# Designing a nanobody against a DUF3291 protein

Our target, a DUF3291 domain-containing protein from Nostocales: MFFVSSTYIQLKSPLYIPLVMFYLLRTALQVERASGKLNIRYRYMDRKYWTLSLWQDEASMKAYRNQGVHRQVMPKLSKWSSEAGFVNWYQESAKLPDWQIVEKRMQETGRRQQFGHFAG

Our starting nanobody, numbered sequentially along its chain: QVQLQESGGGLVQPGGSLRLSCAASGSLDSIVLIGWYRQAPGKQREQVATINSAGTINYADSVKGRFTISRDNAKNTVYLQMNSLKPEDTAVYYCNAYWLASENEVAESWGQGTQVTVSS

Here is the predicted structure of the unmutated complex.
């Protein structure tokens, strides 16, 4: 069994791109040092930055998530992002799913948060 | 495409030391995680120590402070130095590696195992 984790963030404005890319690079460097990470993919589309990662188990992913740069950045995401999403599951295959499958799982069982205000 | 060969097992008195070696061959630059597992008779196989490509190390609580994992990249060999051995450490020790078979797929390789026996 392998643990799959996927997240996305959607920026409030293109003006945040340089700042967000700086922190995304730092969290990417952190994940390369993370114990139990087996594979990772990134995608940018429709102002959403997606991460898709494969882990030995959920505990390994949580240890990465709850420390270092990733932990320090999480409270700040609401300032730059209009929306964020998170989904995870166990699977038998060591193959990362297609992005269409990831998006479907995000819609069906994902946790999504909006940070925008009443323009909607 | 990654092959693993263990050596260094044997019989040792309590309090003694052994050093296990795991020689890796094949697609070595594809290895994302390598380490040691053990299985005692009638018990489930458990992770003992791992090291990833960034040099991040993880130990099982039962061996912390007594066992040391290290890697010699020039020799493509991973070592497990086992000190202060206890009868509870008696098991078959396996080298294990996770490696990228493709961009999206992780494969797993196991060595044949080497017996470590700690008897009073």

Every structure and binding effect here was computed, not measured.

## 1. Y98F

Let's begin in the binder's CDR3, where Y98 rested against target F2, L38 and Q56. With Y98F, predicted affinity fell sharply, and the calculation could no longer place the nanobody reliably. Phenylalanine keeps the ring and drops only the hydroxyl, so the contacts offered little explanation for such a loss.

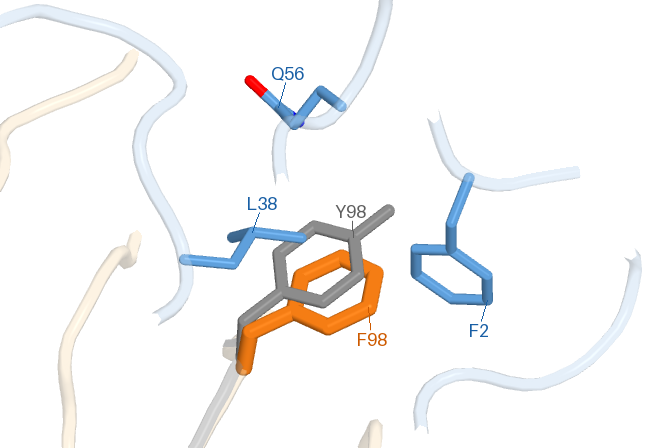
Y98F overlaid on the parent's pose near target F2, L38 and Q56, with the old side chain gray, the new one orange and target residues blue. In every panel, a dashed line is a polar contact in that particular model; the discussion ignores those that don't recur across predictions.

## 2. S30K/Y98F/N104W

This design combined Y98F with substitutions at S30, a CDR1 residue with no lasting target contact, and N104 in CDR3. N104 hydrogen-bonded to target R41 and paired backbone to backbone with target L96. The combination was strongly disfavored by the calculation, and no dependable pose emerged. Y98F had done as much alone, so we learned little about the other two.

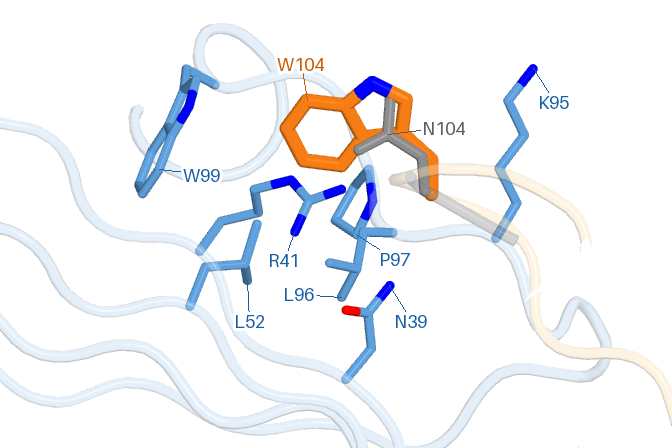
N104W superimposed on the parent's pose, with target N39, R41, L96 and W99.

## 3. V106F

Further along CDR3, V106 packed against target L38 and L54 while its backbone hydrogen-bonded to that of target A94. V106F was predicted to weaken binding greatly, leaving the pose uncertain. Valine is compact and suits an extended backbone, and a phenyl ring may simply have been too large here.

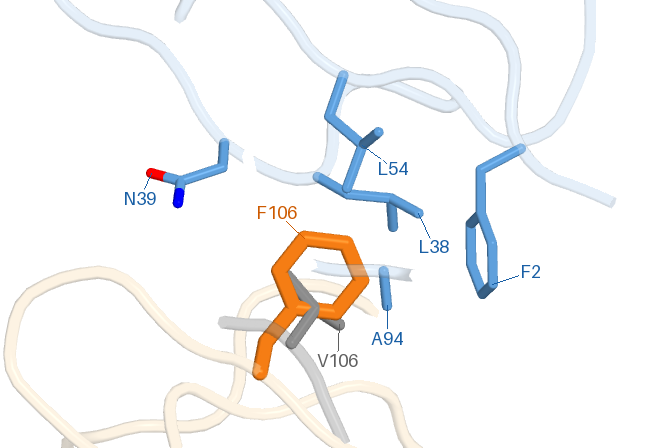
V106F placed in the parent's pose among target L38, L54 and A94.

## 4. E103R

Next came a charge reversal in CDR3. Binder E103 lay against target R41 and made a backbone hydrogen bond to target N39. E103R was expected to hurt. The nanobody adopted a different pose, with the arginine only grazing target E32, K37 and L38. Repulsion from R41 was a plausible cause.

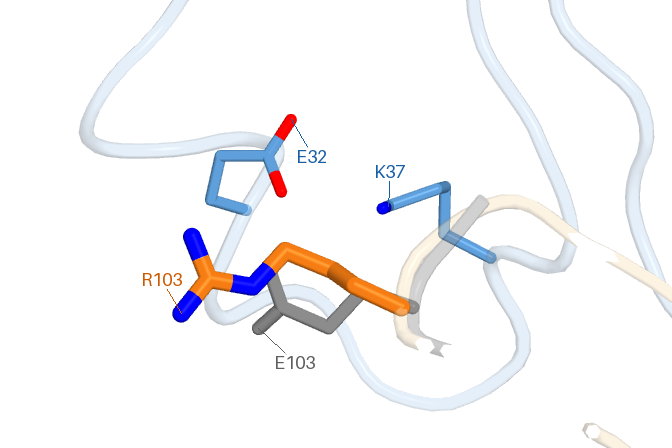
E103R near target E32 and K37, with the parent superimposed on the new pose.

## 5. A101K

Binder A101, also in CDR3, had no persistent contact with the target. When it became lysine, predicted affinity rose. The lysine found no steady partner either, and binder Y98 lost its contact with target Q56, so the contacts did not explain the gain. A101K was carried forward in the new parent.

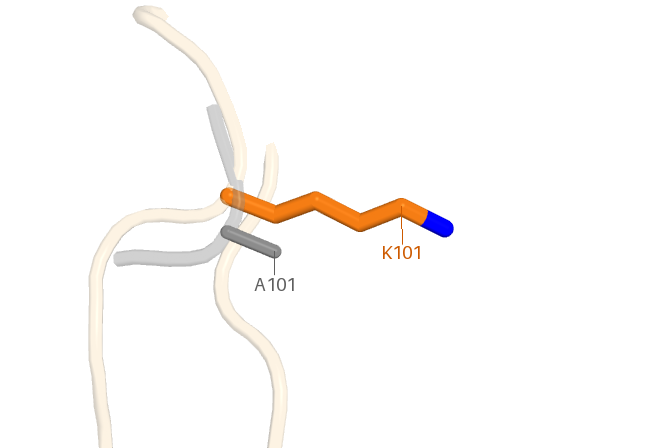
A101K, with no target residue near enough to be drawn.

## 6. L33M/Y98S/E105V

In this parent, CDR1's L33 touched target L38 and Q56, Y98 touched target F2 and L38, and CDR3's E105 lay against target K95. Replacing all three was predicted to diminish binding severely. The pose shifted: binder M33 met target D98, Q100 and I101, S98 met target I101, and V105 met target M1. Disturbing two partners of L38 at once may have undone the original fit.

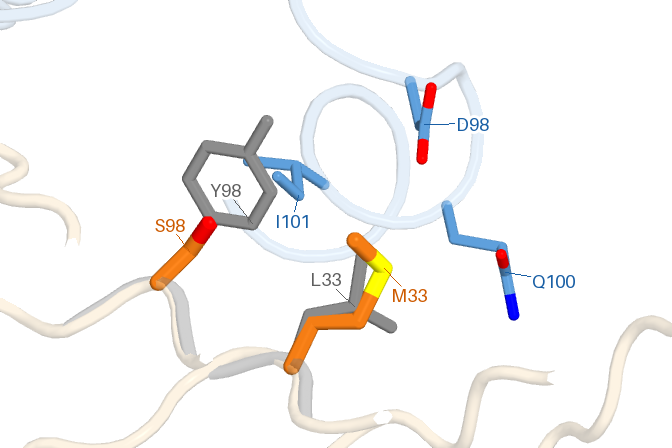
L33M and Y98S near target D98, Q100 and I101, with the parent overlaid on the new pose.

## 7. A54D/Y98W/E103Q

Here CDR2's A54, which sat against target R33, became acidic, and the ring at 98, beside target F2 and L38, grew. E103, which bound the target at N39 through its backbone and now formed a salt bridge with R41, became neutral. Predicted affinity dropped steeply, and no trustworthy pose remained. Crowding or the loss of the charge pair could have contributed, but we could not separate them.

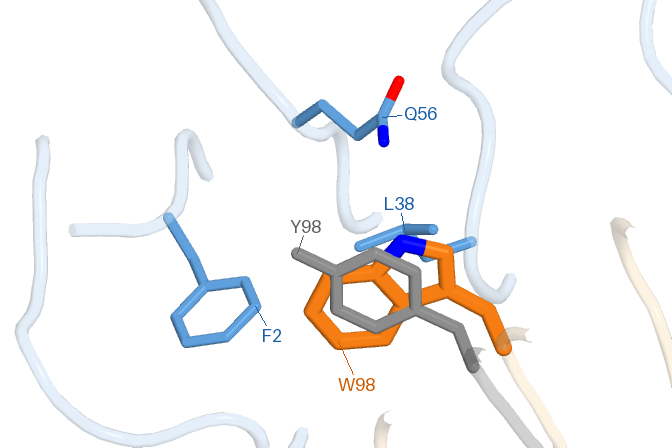
Y98W alongside target F2, L38 and Q56.

## 8. N58S/Y98W/N104F

Binder N58, in CDR2, only brushed target S35. Its substitution came with tryptophan at 98, next to target F2 and L38, and phenylalanine in place of N104, the partner of target R41 and L96. This set was expected to hurt badly, and the binder's position was unresolved. Designs 7 and 8 shared Y98W, which made that larger ring a suspect, though it was never tried alone.

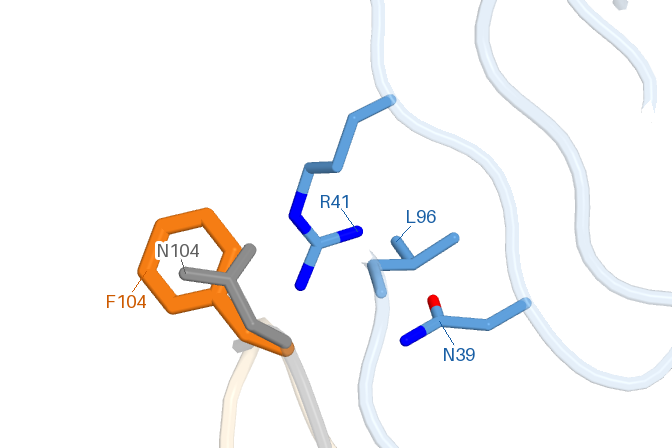
N104F with target N39, R41 and L96.

## 9. V106F

We now revisit V106F, this time with K101 present. The valine touched target L38, N39 and L54 and kept its backbone pairing with A94. Once more the calculation heavily disfavored the substitution and gave no reliable pose. The same result in two parents strengthened the inference that space here was tight.

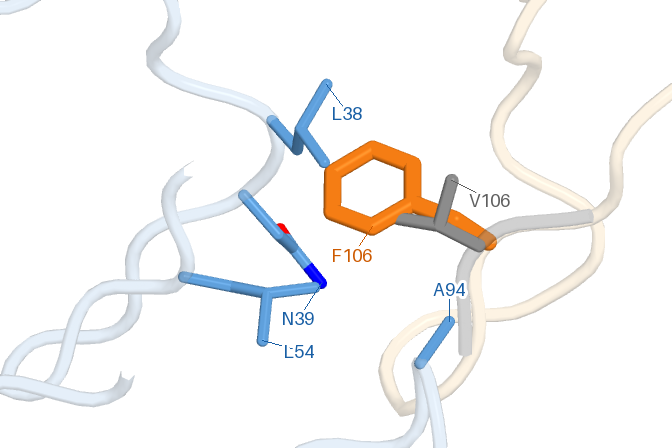
V106F overlaid on the parent's pose, with target L38, N39, L54 and A94.

## 10. L100F

In CDR3, L100 leaned on target N39. L100F was predicted to weaken binding. The ring still touched N39, and binder Y98 regained target Q56, but binder L33 lost target L38 and binder V106 lost target L54. The bulkier residue seems to have loosened hydrophobic packing nearby.

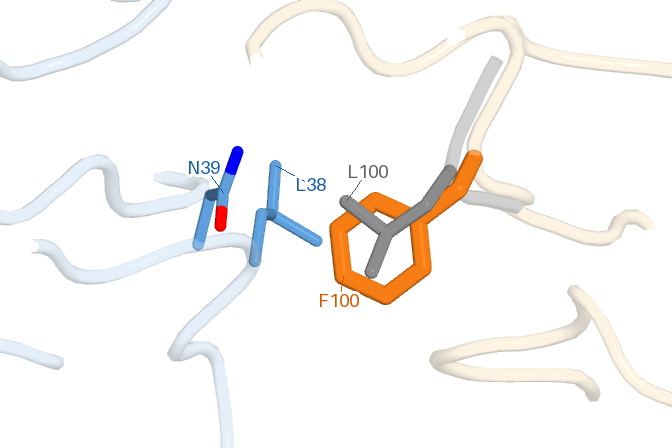
L100F next to target L38 and N39.

## 11. E108Q

Toward the end of CDR3, E108 had no regular partner on the target. E108Q, which removes the charge at nearly the same size, was predicted to boost binding. The glutamine made only glancing contact with target F2, so perhaps a neutral amide was easier to accommodate near that nonpolar ring. The parent now carried A101K/E108Q.

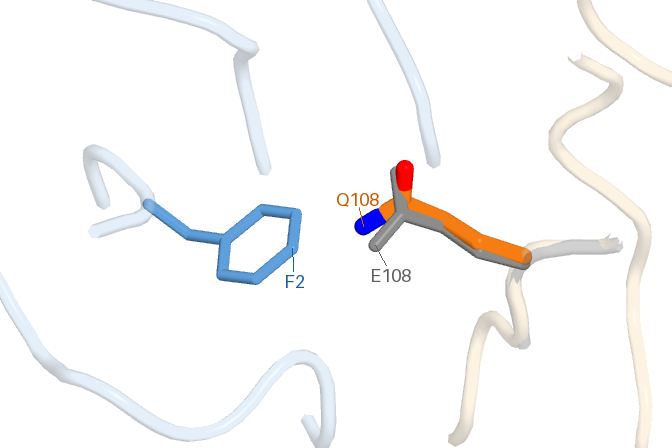
E108Q and target F2.

## 12. L33R/N104H/V106I

All three of these binder residues were at the interface: L33 at target L38 and Q56, N104 at R41 and L96, and V106 at L38, N39, L54 and A94. Predicted affinity fell a long way, with no convincing pose. Putting arginine against a leucine may have been costly, as may the extra carbon at 106, but neither was isolated.

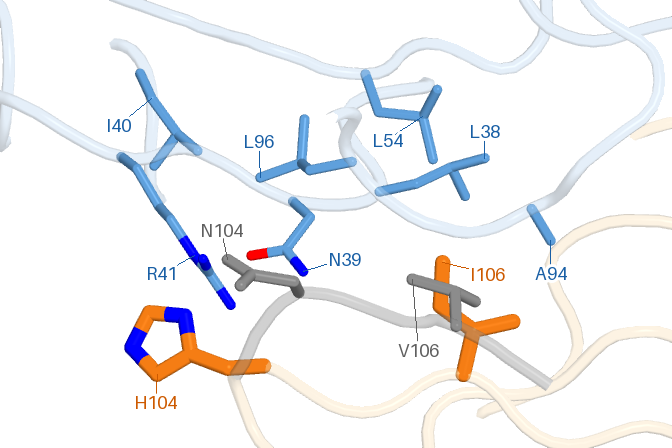
V106I and N104H, with target L38, R41, L54, A94 and L96.

## 13. V32L/L100E/E103Y

CDR1's V32 touched target L38, while binder L100 and the backbone of E103 both engaged target N39. Substituting the three together was predicted to weaken binding drastically, and the pose became uncertain. The design enlarged a partner of L38 and moved an acid away from the position nearest target R41, and either might have mattered.

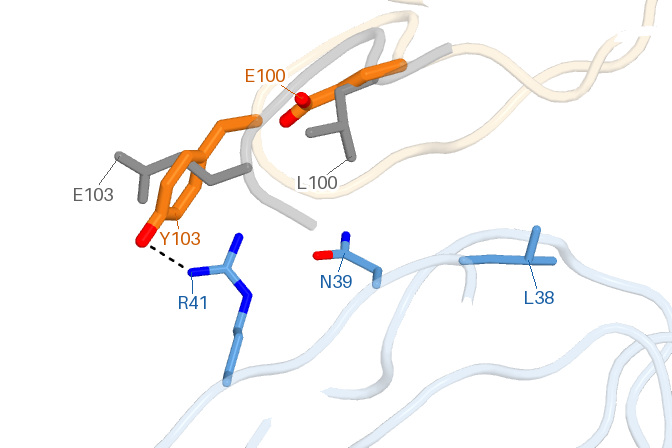
E103Y and L100E near target L38, N39 and R41.

## 14. N104W

Now let's look at N104W by itself, replacing the asparagine that hydrogen-bonded to target R41 and the L96 backbone. It was strongly disfavored by the calculation. The tryptophan kept the backbone bond and packed against target R41, L96 and W99, while binder T56 in CDR2 lost its contact with target S35. In this parent, the added packing apparently did not make up for what was lost, including the hydrogen bond to R41.

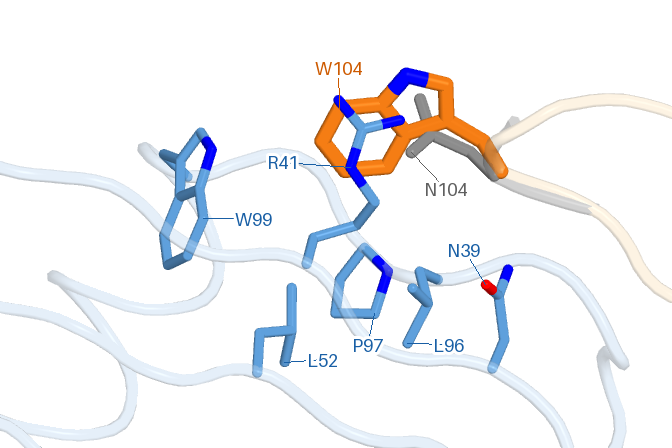
N104W among target R41, L96, P97 and W99.

## 15. V32Y

Back in CDR1, V32Y put a large aromatic residue where valine had rested on target L38. Predicted affinity plunged, and the nanobody had no well-defined placement. As at binder position 106, a small branched side chain probably fitted where a ring could not.

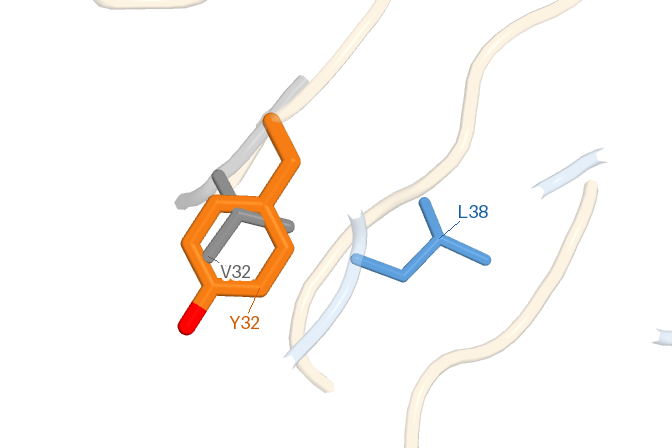
V32Y beside target L38.

## 16. Y98F

Y98F came up again, now with K101 and Q108 in place and the tyrosine touching target F2 and L38. It was expected to hurt, though less severely than in design 1. The phenylalanine held both contacts and also reached target Q56, so the contacts again left the loss unexplained.

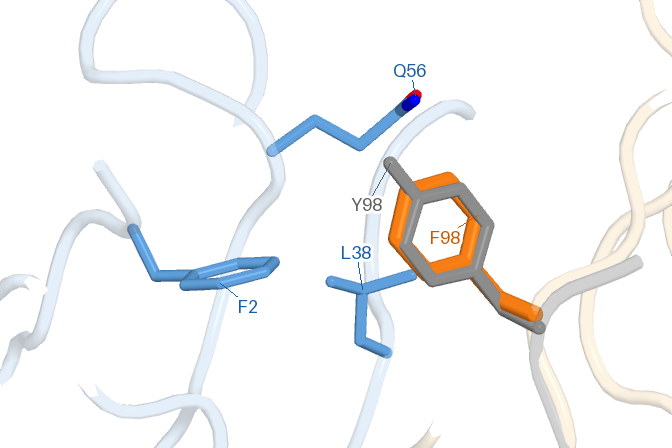
Y98F with target F2, L38 and Q56.

## 17. V32I/S102N/N104D

This design slightly enlarged V32, at target L38, and changed S102, a CDR3 residue with no stable contact. It also put an acid in place of N104, the partner of target R41 and L96. The set was predicted to diminish binding greatly.

Yet I32 still touched L38, N102 stayed free, and D104 formed a salt bridge with R41, touched target K95 and kept the backbone bond. Binder Y98 gained target Q56, but L100 lost target N39 and V106 lost target L54. As in design 10, that loosened packing may have outweighed the new contacts.

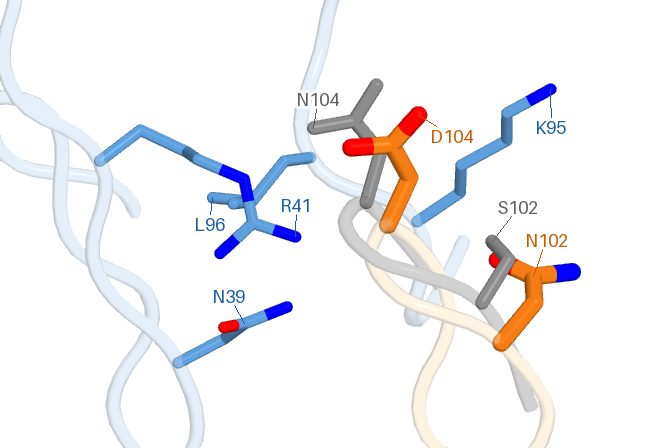
N104D and S102N, with target N39, R41, K95 and L96.

## 18. S30K/Y98F/N104W

The substitutions of design 2 returned, on the A101K/E108Q parent. Binder S30 was still free of steady contacts, Y98 touched target F2 and L38, and N104 bonded to target R41 and L96. This time predicted affinity rose, and all three were kept.

K30 found no lasting partner, F98 retained both contacts, and W104 lay against R41 with the L96 backbone bond intact. Tryptophan can stack favorably on arginine, but N104W and Y98F had each lowered predicted affinity in this very parent, and S30K was never tried alone. The gain belonged to the combination in this background, and the contacts did not reveal why.

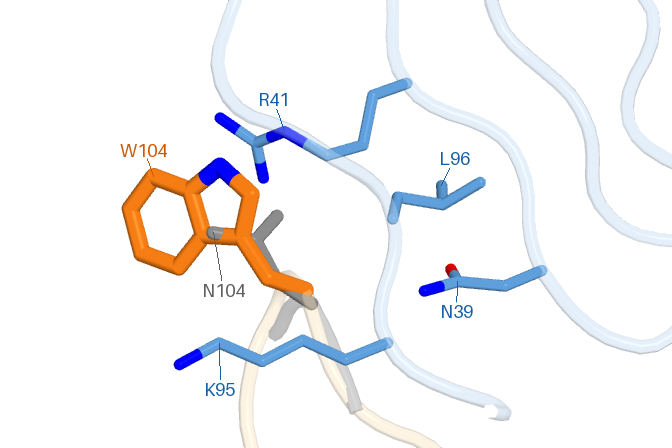
N104W with target N39, R41, K95 and L96.

## What this target wants

The best design overall carried S30K/Y98F/A101K/N104W/E108Q. It had a confidently modelled interface and was predicted to bind far better than the starting nanobody.

Its sequence: QVQLQESGGGLVQPGGSLRLSCAASGSLDKIVLIGWYRQAPGKQREQVATINSAGTINYADSVKGRFTISRDNAKNTVYLQMNSLKPEDTAVYYCNAFWLKSEWEVAQSWGQGTQVTVSS

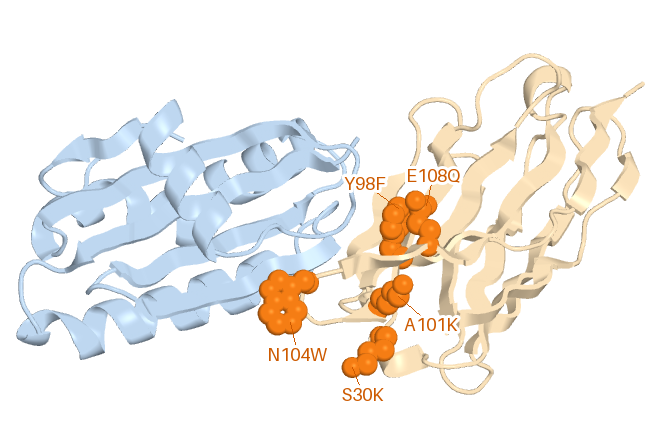
The final complex, with the target pale blue, the binder pale orange and side chains that differ from the start as orange spheres.

So what did the predictions favor? At the center was snug hydrophobic packing around target L38, supplied by binder V32, L33, V106 and a single aromatic ring at 98, which also reached target F2. CDR3 added backbone hydrogen bonds from 103 to target N39 and R41, from 104 to L96, and from 106 to A94. Leucine at 100 suited target N39, and glutamate at 103 paired with target R41.

Around that center, binder N52 and T56 hydrogen-bonded to the target backbone at A34 and R33, and framework Q47 to target Q56, although these binder positions were never varied. At the margins, the calculation favored lysine at 101 and glutamine at 108, neither of which made a firm contact.

The predictions argued against aromatic bulk at binder positions 32, 100 and 106, and against arginine at 103. Positions 98 and 104 depended on context: tyrosine and asparagine were preferred in single comparisons, while phenylalanine and tryptophan were favored only together, alongside K30, K101 and Q108.